Biochemist: The target is a GrpB family protein from Fibrisoma montanum.

Target sequence: MGNQINVELVAHNFRWNLLAKEEGSLLANVLGDQLITVHHIGSTAIPTIAAKPILDLIPVVRSLEEFDRYRTRMEGIGYQWRGEYGLVGRRYCTKADPATGRKLIHLHFYSIGSPEIDRHVAFRDYLLDRPDVAQAYLREKTRCQQLHANDSQSYSQCKSEWIKRVEAEALTHFDLK

Starting minibinder: SDEELIAKFKAGNAGELSSAEMQQLIRAFEAARRGDTELWDKLTPEQQADVIEASEYNQSSNR

Predicted starting complex, target first:
Amino acid sequence: MGNQINVELVAHNFRWNLLAKEEGSLLANVLGDQLITVHHIGSTAIPTIAAKPILDLIPVVRSLEEFDRYRTRMEGIGYQWRGEYGLVGRRYCTKADPATGRKLIHLHFYSIGSPEIDRHVAFRDYLLDRPDVAQAYLREKTRCQQLHANDSQSYSQCKSEWIKRVEAEALTHFDLK
Amino acid sequence: SDEELIAKFKAGNAGELSSAEMQQLIRAFEAARRGDTELWDKLTPEQQADVIEASEYNQSSNR
Repeated sequence: MGNQINVELVAHNFRWNLLAKEEGSLLANVLGDQLITVHHIGSTAIPTIAAKPILDLIPVVRSLEEFDRYRTRMEGIGYQWRGEYGLVGRRYCTKADPATGRKLIHLHFYSIGSPEIDRHVAFRDYLLDRPDVAQAYLREKTRCQQLHANDSQSYSQCKSEWIKRVEAEALTHFDLK
Repeated sequence: SDEELIAKFKAGNAGELSSAEMQQLIRAFEAARRGDTELWDKLTPEQQADVIEASEYNQSSNR
């Protein structure tokens, strides 16, 4: 196993919100009418908890098939094209810091109407509405980090059942089931 | 076949793989963690890193 990836949790950075908005504007310029909206999701969208310093965005497009025509333009603004990356109904793009090679931004493209959009947005909004749940998530992330400090995939697997349970609570909370 | 899958991955980057093909590689990663490295060891370090990333982000890392 030569590919150990350390789990780095850092304190919330208020610039993450600004970076997400700036990237959303850049995407709007590139994609024009194909882009419906951009959601900043994940722990970097929740100011009260530590997170990995990687932005997760959901750009919502009208059609993934039409979006595929923009591959070269996406690559032209620094993204690596990952296709579905193992999840049907998504296009995945990644951008790294050219100076350090560290991953900065992950784009999870979905078409309008995808249930994946609600699942991610509801989870974020639920934790924003419920500081007690956000702190429980921080404790769960810390527990999983301690167990898997040098294995980011195992870290993610460790928290997956907690996330699935709370995602279901979030969907119910917003009446989105 | 394993050879066709690896050739497709080598001929392009991960963006050329179907979801089913990527899931097969994620299963190879999981098998390697249990000691069955036959398919996993045929991948380059860069390919292995991509599969690990896909596995991570198909679960819950973006939350």

Structural biologist: All structures and binding outcomes here are computed predictions, not measurements.

Biochemist: Are the binder mutations E56H and S60I likely to reinforce the interaction?

Structural biologist: No, they likely undermine it badly, so both are dropped. In the binder's third helix, H56 keeps only a hydrogen bond where E56 forms a salt bridge with the target's K52. I60 trades a hydrogen bond to the target's S156 backbone for contact with I163. Either loss could matter.

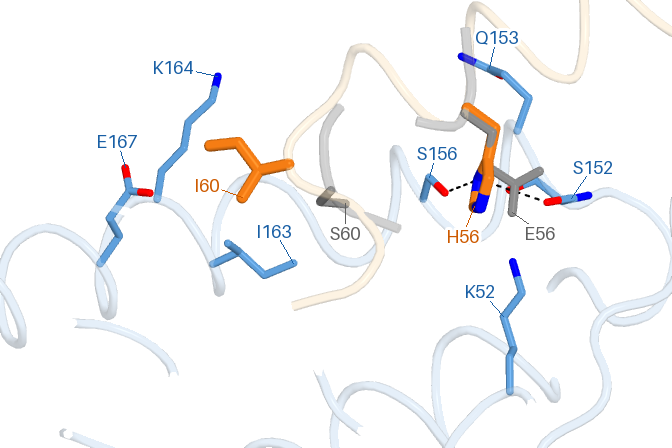
E56H and S60I near the target's K52, S156 and I163, with old side chains gray, new ones orange and target residues blue. Only one of the repeated predictions is pictured each time, with dashes for its possible hydrogen bonds; a bond that most other predictions lack is treated as absent in the text.

Biochemist: How do Q23N and R33Q alter recognition of the target?

Structural biologist: Predicted recognition is about unchanged, and neither is kept. In the second helix, N23 preserves the hydrogen bond to the target's G86 backbone. Q33 gives up arginine's salt bridge to the target's D151 and hydrogen bonds to Q153 and S154, suggesting these are dispensable.

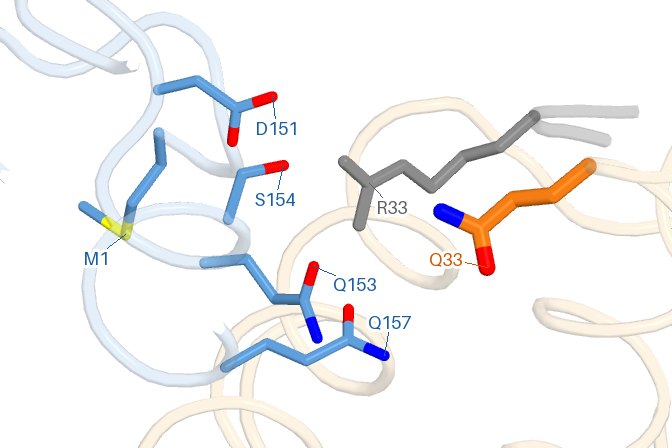
R33Q beside the target's D151, Q153 and S154.

Biochemist: Help me understand the effect of E16Q with Q59H.

Structural biologist: Predicted recognition suffers, so the starting design stays. Neutral Q16 loses the binder loop's salt bridge to the target's R71, while H59 loses contact with the target's Q157. The missing charge is a plausible cause, but this trial cannot separate them.

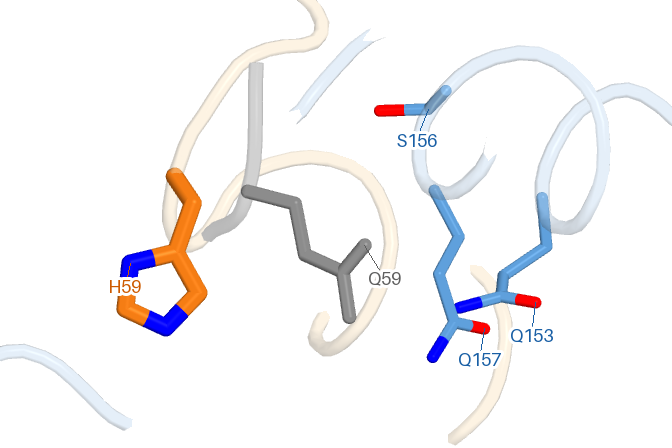
Q59H near the target's Q153, S156 and Q157.

Biochemist: Is binding enhanced by N13V and G15I?

Structural biologist: No, predicted binding is greatly diminished, and both are discarded. The original loop residues only graze the target around W81, and the variant cannot be placed reliably. Branched side chains may distort a loop that relies on glycine's flexibility.

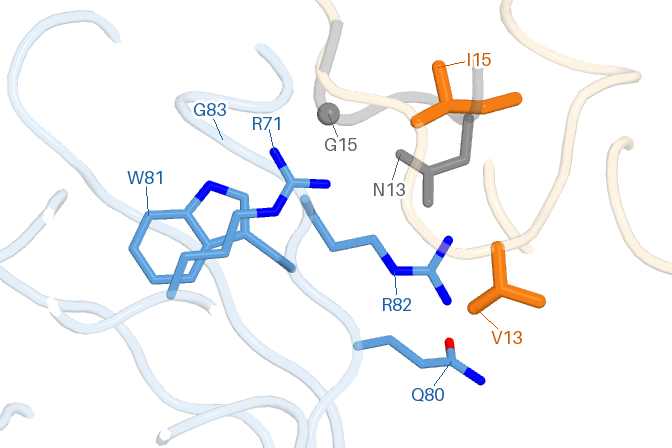
N13V and G15I near the target's R71, W81 and R82.

Biochemist: Would E53D and Y57V tighten or loosen the grip?

Structural biologist: Tighten it, the prediction says, making this the best design so far. The shorter D53 loses a salt bridge to the target's R82 but keeps one to K103 and still hydrogen-bonds to Y85. Position 57 shifts from the target's Y92 and H106 to Y85 and Y92. Compact valine may fit better between those rings, though credit belongs to the pair.

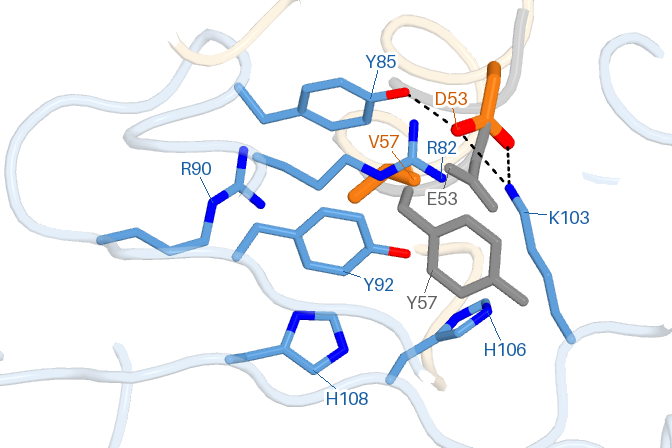
E53D and Y57V among the target's Y85, Y92 and K103.

Biochemist: True or false: S18N with N62A would cost some binding.

Structural biologist: False; predicted binding is retained, though neither is adopted. Binder residue 18 only brushes the target's E84 either way. In the tail, A62 still lies against the target's D56 and H108, and the lost hydrogen bond to H120 seems expendable.

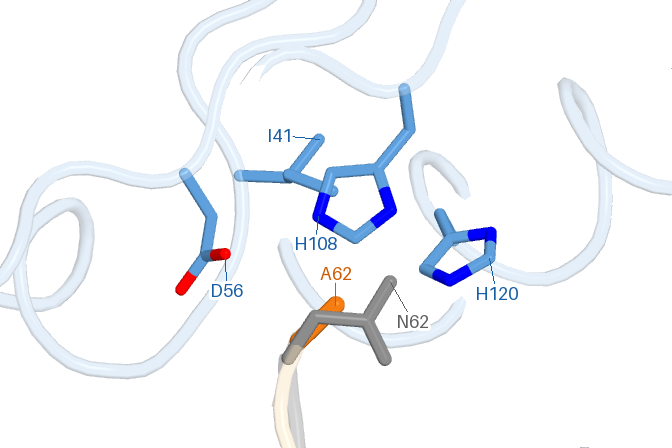
N62A beside the target's D56, H108 and H120.

Biochemist: Are A54L and V57T likely to reinforce the interaction?

Structural biologist: No, they likely weaken it severely and are rejected. No dependable binding arrangement emerges. Both original side chains rest against the target's Y85, so leucine may crowd that ring, while threonine puts a hydroxyl into a nonpolar contact.

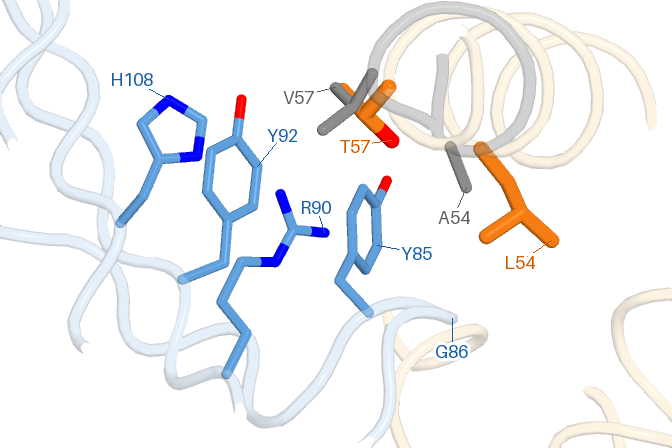
A54L and V57T near the target's Y85 and Y92.

Biochemist: How do M22F, F29Y and R63F change recognition?

Structural biologist: It worsens sharply in the prediction, so none stays. F22 still meets the target's Y85 and G86, and Y29 its M1 and Q153. At the binder's tip, F63 loses the salt bridge to the target's E167 and moves toward I41, D56 and H108. Binder V57 also loses contact with Y85. Added bulk may disturb the fit, but no single cause is isolated.

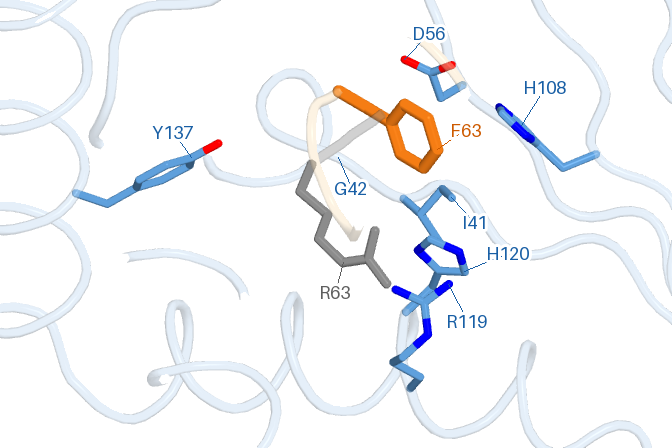
R63F near the target's I41, D56, H108 and H120.

Biochemist: I wonder what S55E and E56Q do to recognition.

Structural biologist: It is predicted to suffer, and both are dropped. E55 keeps serine's hydrogen bond to the target's Q153. Q56 hydrogen-bonds to the target's S152 and S156 but cannot form a salt bridge with K52, again suggesting that this charge pair matters.

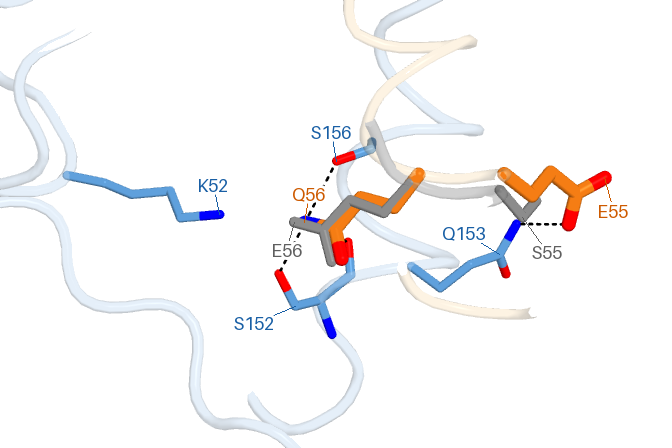
S55E and E56Q beside the target's K52, S152 and Q153.

Biochemist: Does combining A14I, E16D and A32F enhance binding?

Structural biologist: No, predicted binding is essentially unaltered, so none is carried forward. I14 touches the target's Y85 as alanine does, and D16 preserves the salt bridge to R71. F32 loses alanine's contact with the target's M1, apparently at little cost.

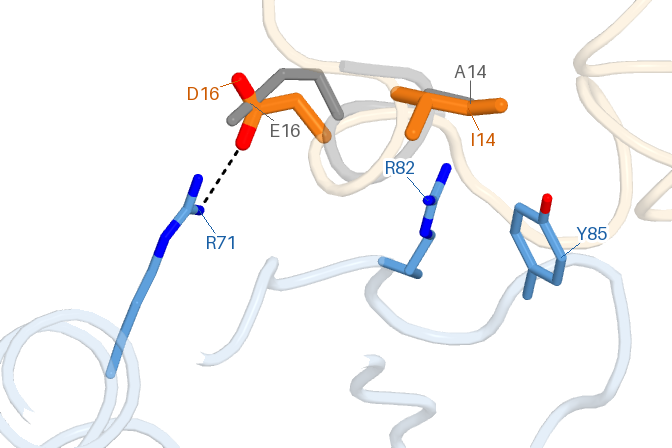
A14I and E16D near the target's R71 and Y85.

Biochemist: Would A54I with E56D tighten or loosen the grip?

Structural biologist: Loosen it, by the prediction, so neither stays. I54 still touches the target's Y85. D56 on the binder keeps its charge but appears too short for the target's K52, hydrogen-bonding instead to N3, S152 and S156. The binder's loop also loses its contacts with Y85 and R71, perhaps displaced by isoleucine's bulk.

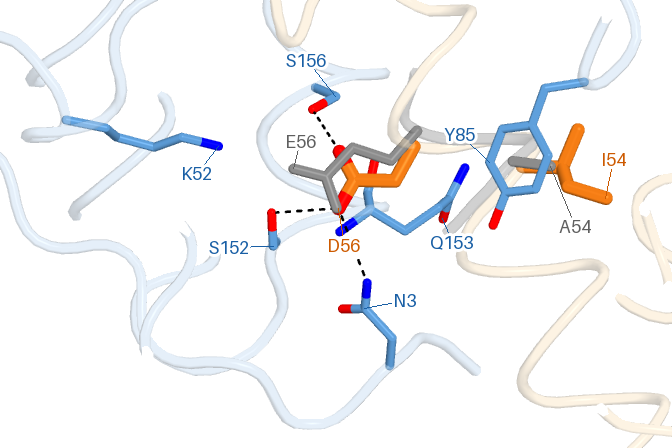
A54I and E56D near the target's K52, Y85 and S152.

Biochemist: True or false: F29L and S55N would cost some binding.

Structural biologist: True, a loss is predicted, and both are discarded. F29 lies against the target's M1 and Q153, and S55 hydrogen-bonds to Q153. Their replacements only skim that glutamine, and binder I52 loses it too, so poorer coverage of Q153 may be responsible.

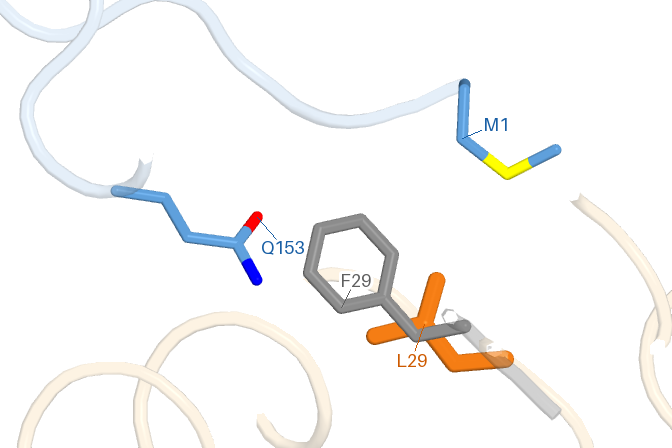
F29L beside the target's M1 and Q153.

Biochemist: Is the interaction likely to be reinforced by G15N and A54G?

Structural biologist: No, it is likely much weaker, and both are rejected. N15 gains contact with the target's W81 and R82, but the neighbouring E16 loses its salt bridge to R71. G54 nearly loses the target's Y85, and glycine also tends to destabilise helices. Alongside the larger substitutions, this suggests alanine is well sized here, although position 54 never changes alone.

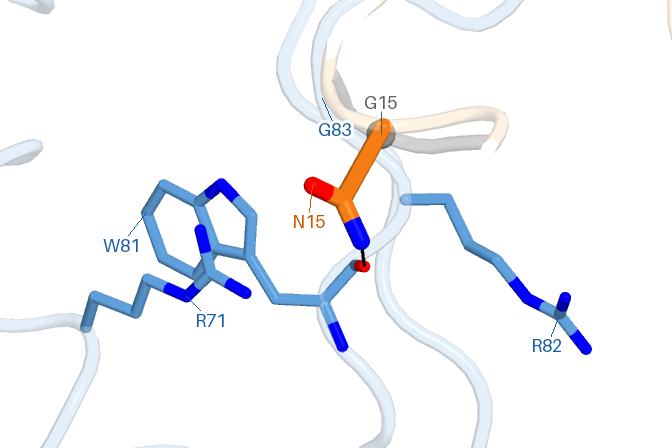
G15N near the target's R71, W81 and R82.

Biochemist: How do A49P and Q59L affect recognition?

Structural biologist: Predicted recognition worsens greatly, so both are dropped. The variant has no trustworthy placement. A49 makes no lasting target contact and Q59 only light ones, around the target's Q157, so contacts explain little. Proline may disrupt the third helix, which carries much of the interface.

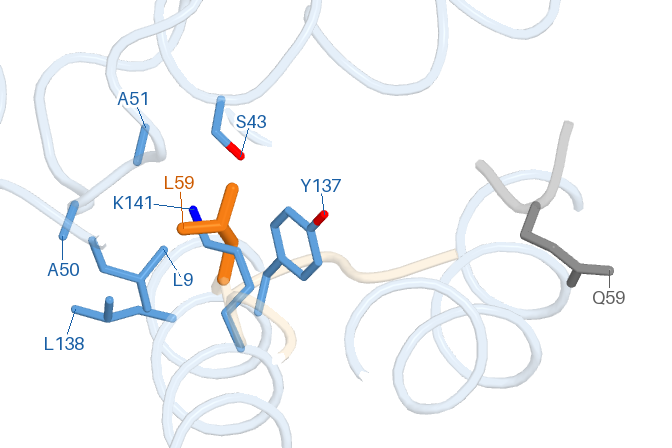
Q59L, with the variant laid onto the earlier design's pose, near the target's S43, Y137 and K141.

Biochemist: Can you explain the effect of D50T with R63E?

Structural biologist: Predicted recognition looks essentially the same, and neither is kept. T50 rests against the target's Y85, which aspartate only grazes here. E63 abandons all of arginine's steady contacts, including those with the target's S43, F123 and E167. That tolerance suggests the lost salt bridge alone does not explain the trial containing R63F.

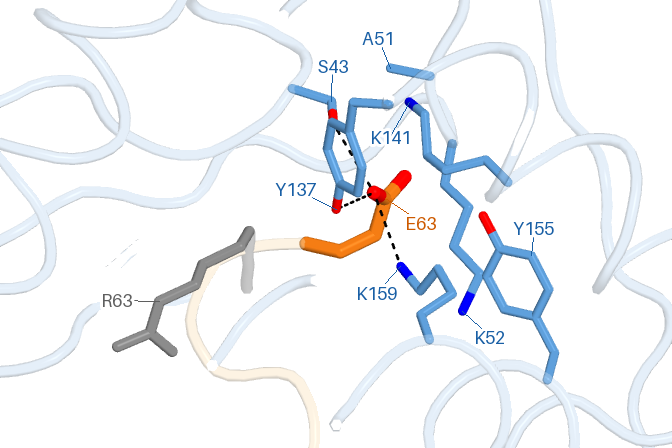
R63E near the target's S43, K52 and Y137.

Biochemist: Is binding enhanced by S19A and S61D?

Structural biologist: Yes, in the prediction, and this becomes the best design so far. A19 sheds serine's side-chain hydrogen bonds but still nestles against the target's E84 and G86 to V88. Where S61 hardly engages, D61 forms salt bridges with the target's R90 and R119 and touches H120. Binder D50 also regains a salt bridge to the target's R82. Better charge matching may help, though alanine could contribute.

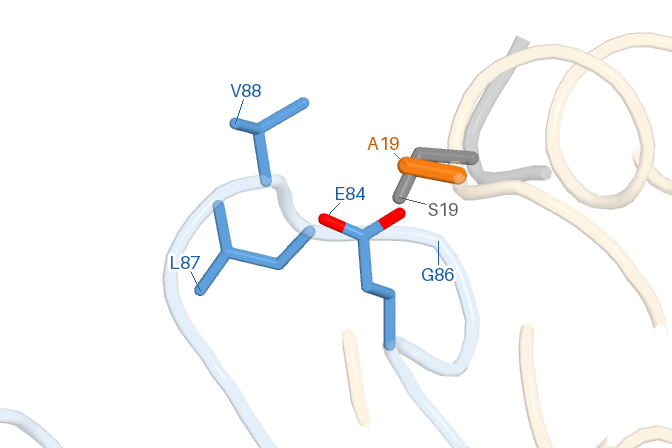
S19A against the target's E84, G86, L87 and V88.

Biochemist: Would K10N, E16D and S55H tighten or loosen the grip?

Structural biologist: They are expected to tighten it, and all join the best design so far. Position 10, in the first helix, stays clear of the target, and D16 keeps the salt bridge to its R71. H55 replaces a hydrogen bond to the target's Q153 with close packing, which may help. However, binder D61 loses its salt bridge to R90, and the contacts do not clearly explain the gain.

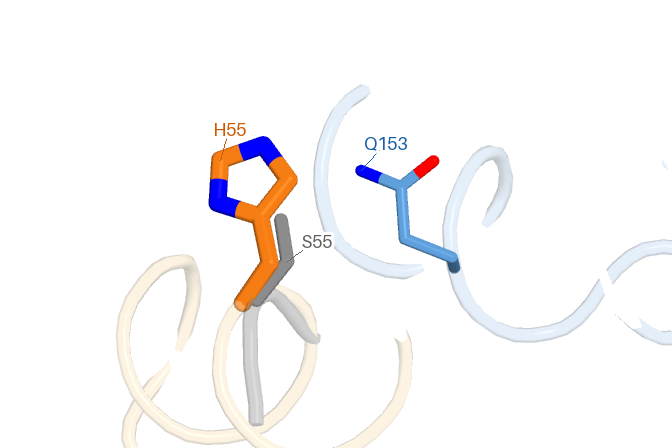
S55H beside the target's Q153.

Biochemist: True or false: D50Y and D53Q would cost some binding.

Structural biologist: True, predicted binding falls, and neither is kept. Y50 lies against the target's R82 and Y85 without aspartate's salt bridge to R82. Q53 loses the salt bridge to the target's K103 and the hydrogen bond to Y85. Since threonine at 50 appears tolerated in an earlier design, I suspect position 53 or tyrosine's bulk.

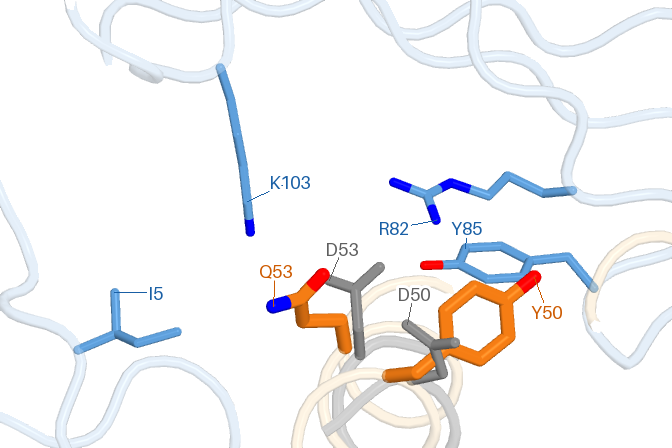
D50Y and D53Q near the target's R82, Y85 and K103.

Biochemist: Which design is best overall?

Structural biologist: The one carrying K10N, E16D, S19A, E53D, S55H, Y57V and S61D. It is predicted to bind far better than the start, with a confidently modelled interface.

Final sequence: SDEELIAKFNAGNAGDLSAAEMQQLIRAFEAARRGDTELWDKLTPEQQADVIDAHEVNQSDNR

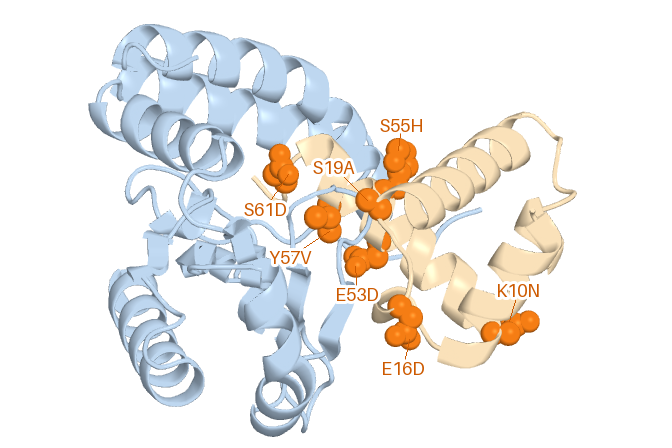
The final complex, with the target pale blue, the binder pale orange and side chains that differ from the start as orange spheres.

Biochemist: What does this target want from a binder?

Structural biologist: The predictions favor a close fit around the target's Y85 and its loop, supplied by binder A14, A19, M22, A54 and V57, with compact nonpolar side chains at 54 and 57. They favor acidic residues facing the target's positive charges: binder 16 toward R71, 53 toward K103, 61 toward R119, and glutamate specifically at 56 toward K52. Binder F29 and H55 cover the target's Q153, while the side-chain contacts of binder 33, 62 and 63 appear more negotiable.

They disfavor neutralising those acids, shortening E56, resizing A54, replacing G15 or putting proline in the third helix. Because mutations always arrive in groups, each preference remains an inference.